The binder covers a patch of a GIY-YIG nuclease family protein from Bacteroidota, where one face of a helix lies beside strands and a short loop. The patch is largely hydrophobic, with some polar and charged side chains. The binder is a nanobody, numbered sequentially along its chain rather than by an antibody scheme. Every structure and outcome here is a computed prediction, not a laboratory measurement.

Target sequence: MKGYTYILECCDGSFYTGSTKYLATRMEQHFSGNGPKYTRDRLPVKLVYFEVHQHIGIAFEREHQIKKWSRAKKIALIT

Starting nanobody: EVQLVESGGGVVQPGGSLRLSCVASRIIGRLPAVAWYRQTPGNQRDWLATIIGSDIISYADSVKGRFTVSRDNAKNTVYLQMNSLRPEDTALYYCRDYIGNYWGQGTLVTVSS

The two are predicted to dock like this:
């Protein structure tokens, strides 16, 4: 089953990185204020990046990789 | 600065169909992540469907099986096909761009009530 790794830009300019099996449903949750506290407290958000992977496990590993990156490296990925 | 334009609203009988369109102004150029919402007077906007890319799609339970979201990349247009329309589907319908977080002005759908 495909997995997705994504980056949201929050209202304060910070980035939130996540992964999910169901990107469209997950975006609705964030955009409607039903997501985790971090994004819920920093609405509105924008979907600035996503990538698809063959399995959710790969997307999860990629999420954790990206979370360790500097802001400059995240911006370079977003392009 | 970017404008989204919904169209295709109108008056239909219960059981009828309409296809709504969402087009970005030339400035955006693309609509890779679009959601449809609707709003009745005195209520907040209700989410209906989201399309990301060509095939990442989700629907609200209230419209699943009756509404279909799709896109035509050549026309940079996202569609909402609405079938089996009911009086409770009467609303102002909006598209929203998740990339820039822009809204359109809405297109009115009235099901003969």
């Amino acid at each position: 089953m495909k997995g997705y790794t994504y980056i949201l830009e929050c209202c304060d300019g910070s980035f939130y990185t996540g992964s999910t099996k169901y990107l469209a449903t997950r975006m609705e949750q964030h955009f409607s204020g039903n997501g985790p506290k971090y994004t819920r407290d920093r609405l509105p958000v924008k979907l600035v990046y996503f990538e698809v992977h063959q399995h959710i496990g790969i997307a999860f590993e990629r999420e954790h990789q990206i979370k360790k990156w500097s802001r400059a490296k995240k911006i370079a990925l977003i392009t | 600065e970017v404008q989204l334009v919904e169209s295709g609203g109108g008056v239909v009988q219960p059981g009828g169909s309409l296809r709504l369109s969402c087009v970005a102004s030339r400035i955006i150029g693309r609509l890779p992540a679009v959601a449809w919402y609707r709003q009745t007077p005195g209520n907040q906007r209700d989410w209906l469907a989201t399309i990301i890319g060509s095939d990442i799609i989700s629907y609200a339970d209230s419209v699943k099986g009756r509404f279909t979201v799709s896109r035509d990349n050549a026309k940079n247009t996202v569609y909402l096909q609405m079938n089996s329309l009911r009086p409770e589907d009467t609303a102002l319908y909006y598209c929203r761009d998740y990339i820039g977080n822009y809204w359109g002005q809405g297109t009115l759908v009235t099901v003969s009530s």

At the outset, the binder's CDR2 (T50, I52, I56, S58) gathers around target A24. Its CDR3 (R96, Y98, I99) meets target M27, F31 and L47, while framework W47 rests on target E28. Each mutant is built on, and compared with, the best design so far, called the incumbent. All changes are in the binder.

Do S58T and Y98R together increase predicted binding, decrease it or leave it unchanged?

Result: Decreased, sharply. T58 keeps serine's hydrogen bond to target T25. In CDR3, arginine still touches target F31 but loses tyrosine's contact with M27 and the backbone hydrogen bond to L47. New hydrogen bonds from binder W47 and T50 to target E28 do not compensate. Putting a charge in place of a ring on this hydrophobic patch is the likelier cause, though neither change is isolated.

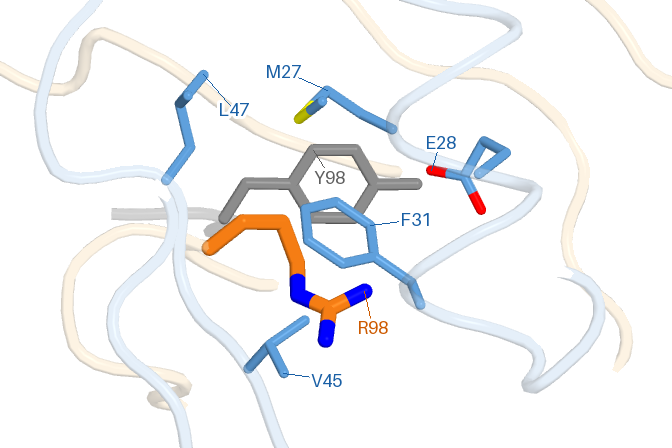
Y98R near target M27, E28, F31 and L47, with the old side chain gray, the new one orange and target residues blue. The close-ups each come from a single predicted structure, whose polar contacts are dashed; the text counts only contacts that most of the models share.

Would the binder be expected to bind better or worse after R96G?

Result: Much worse. R96 lies against target F31, where arginine's long chain and flat tip suit an aromatic ring. With glycine, no reliable bound arrangement emerges. Lost packing and a looser CDR3 may both contribute.

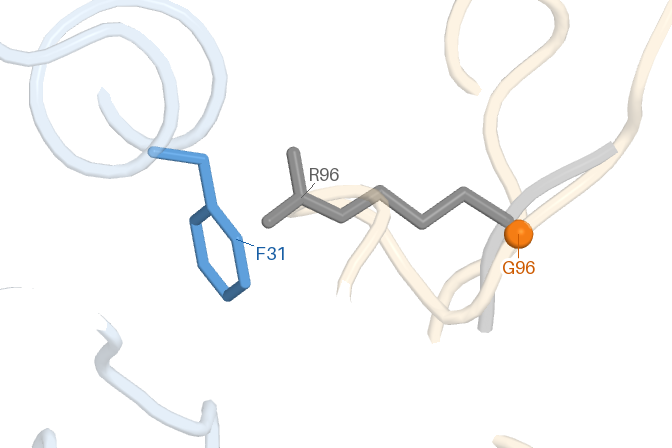
R96G overlaid on the incumbent's pose, with target F31.

Does T50V help or hurt modelled binding?

Result: It hurts. Both side chains touch target A24, so the contacts offer no explanation. Valine has threonine's shape without its hydroxyl, which suggests that some polarity is useful at this CDR2 position.

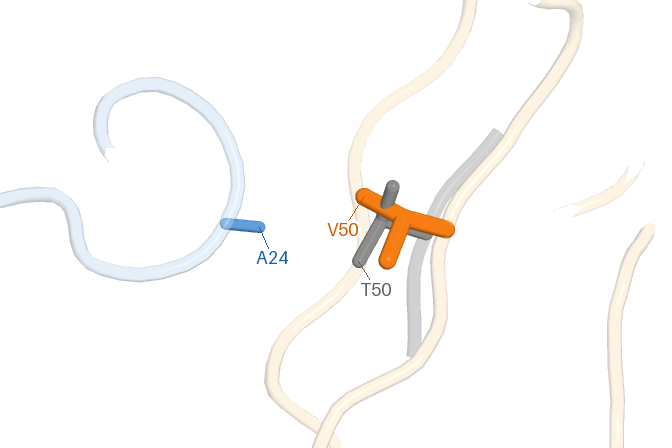
T50V beside target A24.

Weaker or stronger in the prediction: the binder with I99H?

Result: Stronger, and this mutant becomes the incumbent. Isoleucine packs against target L47, whereas histidine meets the next strand residue, V48. Its flat, partly polar ring may sit more comfortably along this strand than a branched hydrocarbon does.

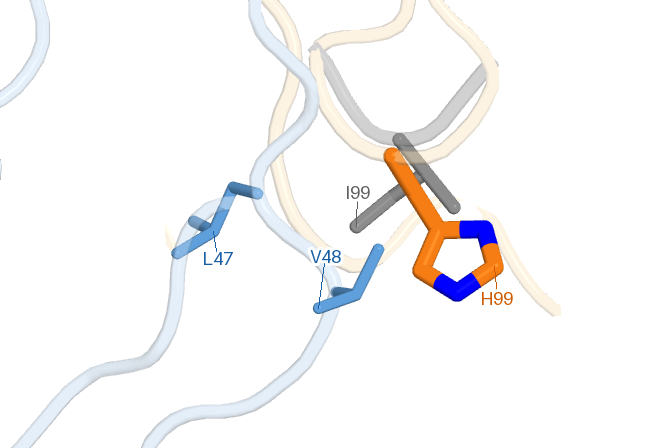
I99H with target L47 and V48.

Does N101S make the modelled binder stick better?

Result: No, binding is predicted to worsen. In the incumbent, N101 of CDR3 rests against target K46. The shorter serine only grazes P44, V45 and K46, so asparagine's extra reach probably matters.

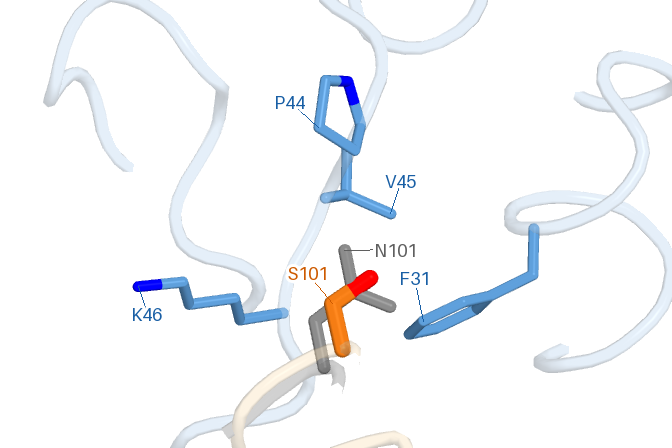
N101S near target P44, V45 and K46.

Is G53A expected to increase affinity?

Result: No; little change is expected. Neither residue at this CDR2 position makes lasting contact with the target, and the loop seems to accommodate the added methyl group. G53 stays.

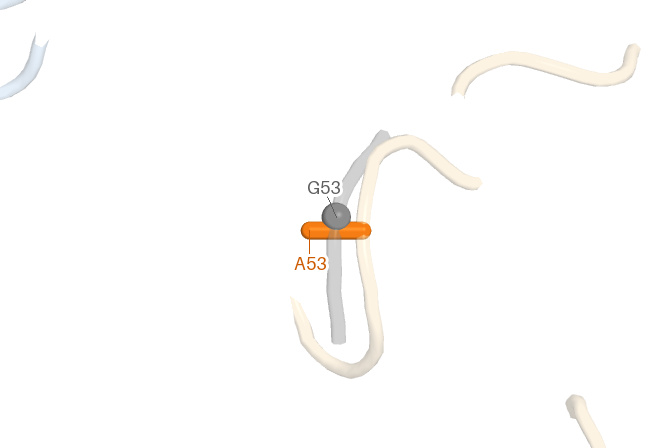
G53A, with no target residue close enough to draw.

How would you classify predicted binding after Y98W: increased, decreased or unchanged?

Result: Essentially unchanged. Tryptophan keeps the packing on target M27 and F31 and the backbone bond to L47, and also reaches E28. Elsewhere, binder I56 gains target F50 and N101 hydrogen-bonds to the backbone of target V45, while binder I52 loses M27. The larger ring fits without a net gain, so Y98 stays.

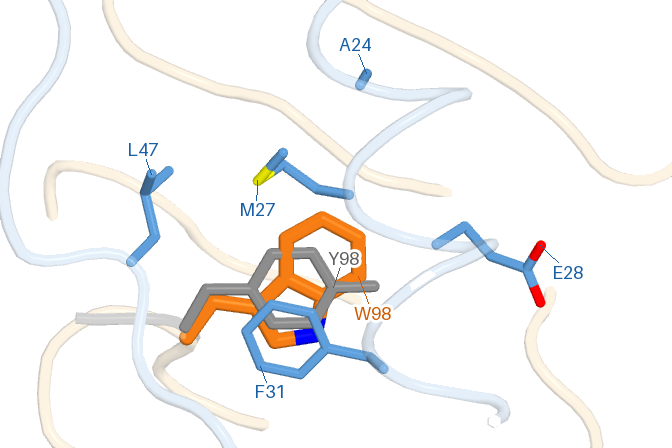
Y98W among target M27, E28, F31 and L47.

After G100R, should the modelled binder bind better or worse?

Result: Neither; it should be similar. Glycine and arginine alike only brush target K46, so the new CDR3 side chain finds little to hold. Binder H99 gains a hydrogen bond to the backbone of target L47 without evident benefit, and the change is dropped.

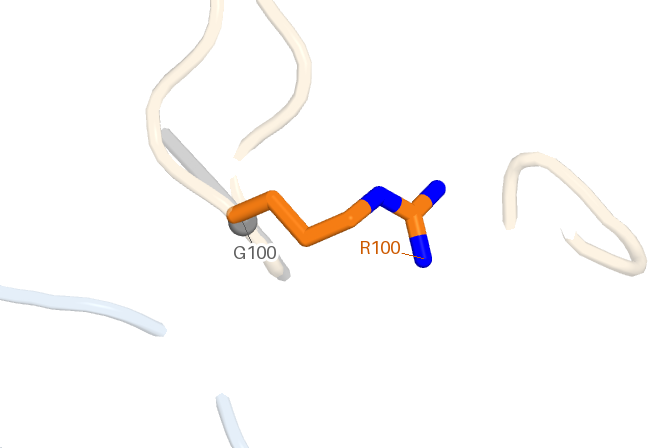
G100R, with no target residue near enough to be shown.

Does the pair T50I and Y98V hurt or help predicted binding?

Result: It hurts badly. The mutant has no dependable placement on the target. Isoleucine removes the hydroxyl beside target A24, as the unfavorable T50V does, and valine may be too short to replace tyrosine against target M27 and F31. Their shares of the loss cannot be separated.

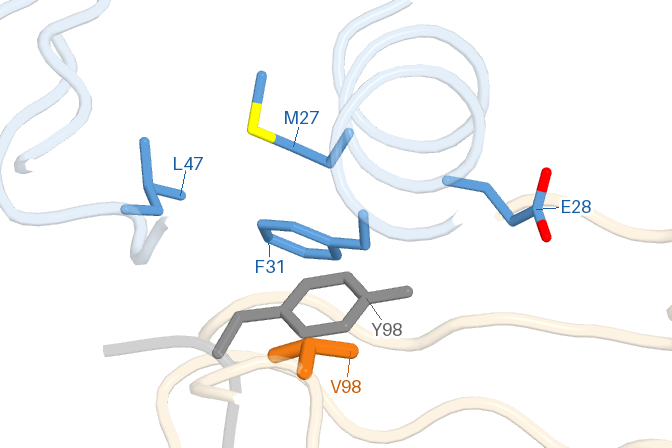
Y98V with target M27, E28, F31 and L47.

With I52P and Y98W, is computed binding weaker or stronger?

Result: Far weaker, with no convincing complex. Y98W alone is tolerated, so suspicion falls on I52P. In the incumbent, I52 spans target L23, A24, M27 and F50, bridging helix and strand. Proline has less reach and may also distort the CDR2 backbone.

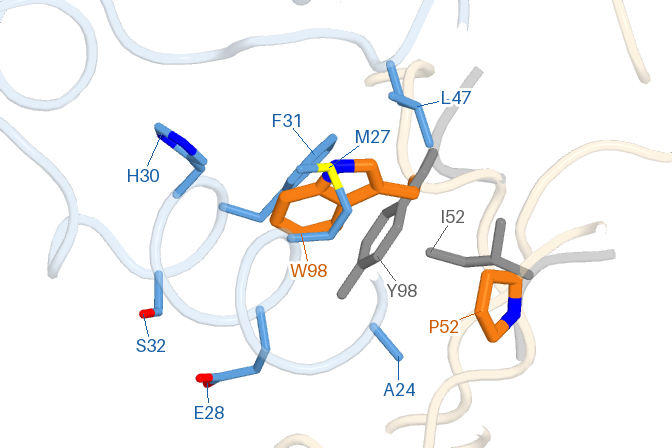
Y98W and I52P overlaid on the incumbent's pose, with target A24, M27, F31 and L47.

Would you expect S58A to make the binder stick better?

Result: Yes, predicted binding improves, and S58A joins I99H in the incumbent. Alanine keeps the packing on target A24 but gives up the hydrogen bond to T25. An exposed hydrogen bond competes with water and can be worth little, so a small nonpolar group may simply suit A24 better.

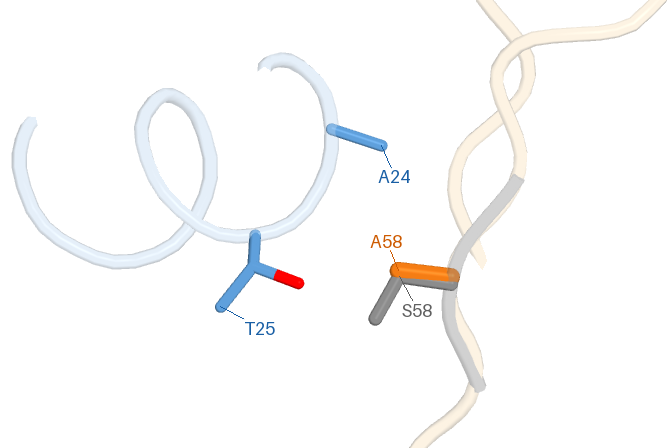
S58A beside target A24 and T25.

Are I52G and I57F together expected to raise affinity?

Result: No; a large decrease is expected, and the binder's position becomes uncertain. Glycine strips away the side chain that covers target L23, A24, M27 and F50, whereas I57 only skims A24. Losing I52 is the more plausible cause, in line with the proline mutant, but the bulky F57 could contribute.

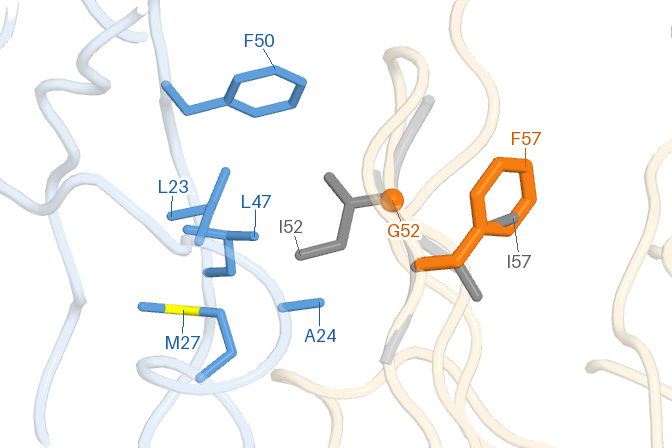
I52G and I57F overlaid on the incumbent's pose, with target L23, A24, M27 and F50.

Is modelled binding increased, decreased or unchanged by P32I with Y98L?

Result: Increased, and both changes enter the incumbent. In CDR1, P32 has no consistent target contact, but isoleucine reaches target F50, a natural hydrophobic partner. L98 gives up target M27 while keeping F31 and the backbone bond to L47. Framework Y37 also gains a hydrogen bond to target E28. Neither change is tested alone, so the credit belongs to the pair.

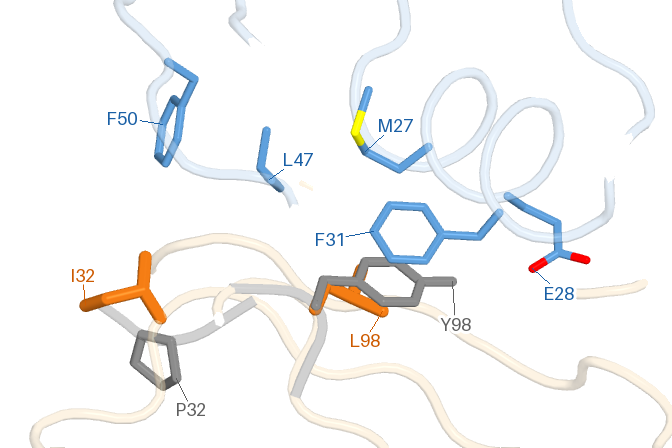
Y98L and P32I with target M27, F31, L47 and F50.

Is the binder predicted to do better or worse with I57K?

Result: Neither. Lysine, like isoleucine, makes only glancing contact with target A24. This CDR2 side chain probably faces mostly solvent, where a charge is easily accepted. I57 stays.

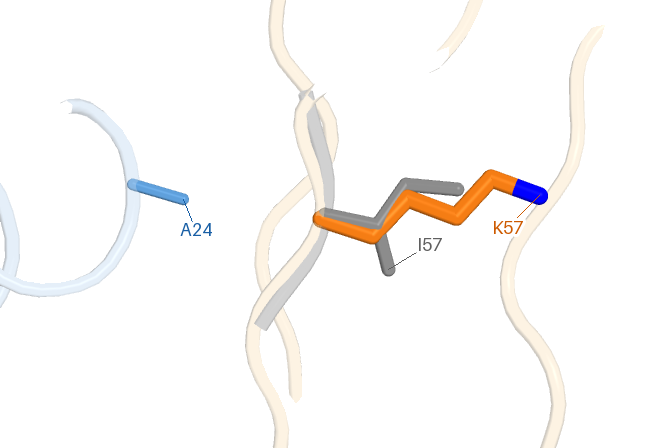
I57K near target A24.

Does combining I57K with L98T help or hurt computed binding?

Result: It hurts greatly. I57K alone makes little difference, which points to L98T. Threonine still touches target F31, but the backbone bond to target L47 disappears, as does binder R96's packing on F31. New contacts from binder W47, I52 and I56 do not offset this. A short, polar side chain may fail to seat CDR3 against the strand.

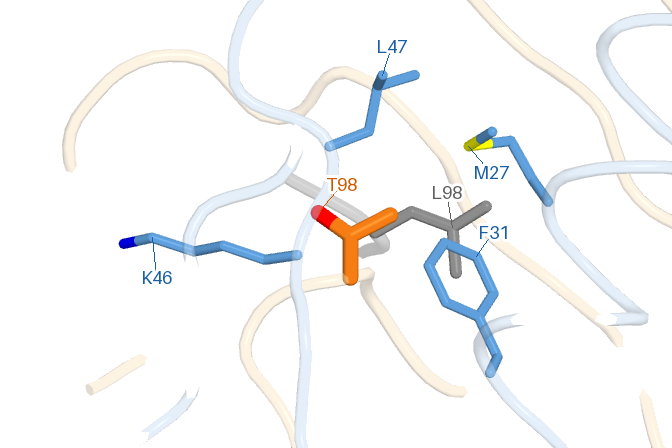
L98T with target M27, F31, K46 and L47.

Weaker or stronger, as modelled: the binder with T50S and I56H?

Result: Much weaker. Serine scarcely reaches target A24, and histidine keeps target Y4 and L23 but loses A24. Binder Y37 also loses its hydrogen bond to target E28, while gains by binder I52 and N101 bring no rescue. Both changes loosen the cover over A24, a plausible cause that cannot be assigned to either alone.

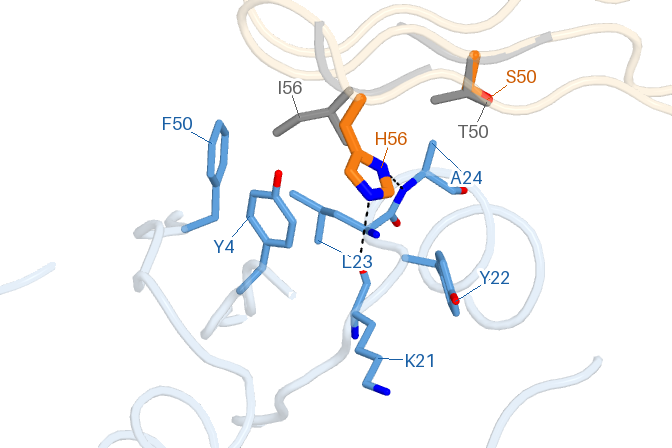
I56H and T50S with target Y4, L23, A24 and F50.

The best design overall carries P32I, S58A, Y98L and I99H. Its interface is modelled with confidence, and its predicted binding is far better than that of the starting nanobody.

Final nanobody: EVQLVESGGGVVQPGGSLRLSCVASRIIGRLIAVAWYRQTPGNQRDWLATIIGSDIIAYADSVKGRFTVSRDNAKNTVYLQMNSLRPEDTALYYCRDLHGNYWGQGTLVTVSS

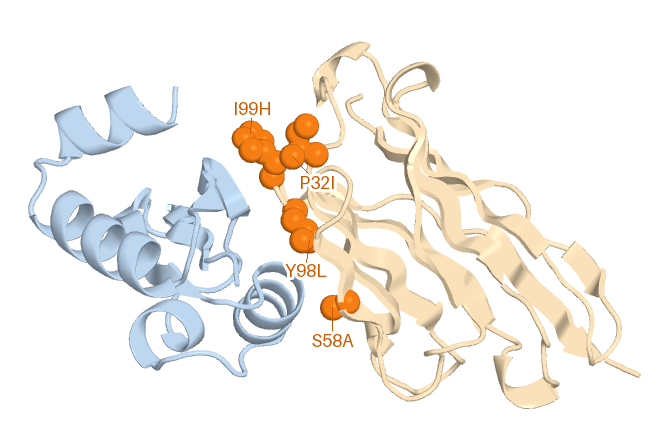
The final complex, with the target pale blue, the binder pale orange and side chains that differ from the start as orange spheres.

The predictions favor close, mostly nonpolar cover over target L23, A24 and F50. In the binder, that means isoleucine at 52 and 56, a small alanine at 58 and threonine rather than valine at 50. I32 extends the cover on target F50, while framework W47 and Y37 meet target E28.

On the CDR3 side, they favor R96 against target F31, and a sizable hydrophobic residue at 98 that preserves the backbone bond to target L47: leucine in the best design, with tyrosine or tryptophan also accommodated. Histidine at 99 suits target V48, and asparagine is preferred to serine at 101. Binder positions 53, 57 and 100 each tolerate a change without benefit.

The predictions argue against glycine at 96 and, on evidence from paired changes, against glycine or proline at 52, short or charged residues at 98, and loosening the packing around target A24. Extra hydrogen bonds alone are a poor guide, since the modelled interface can gain them and worsen, or shed one and improve.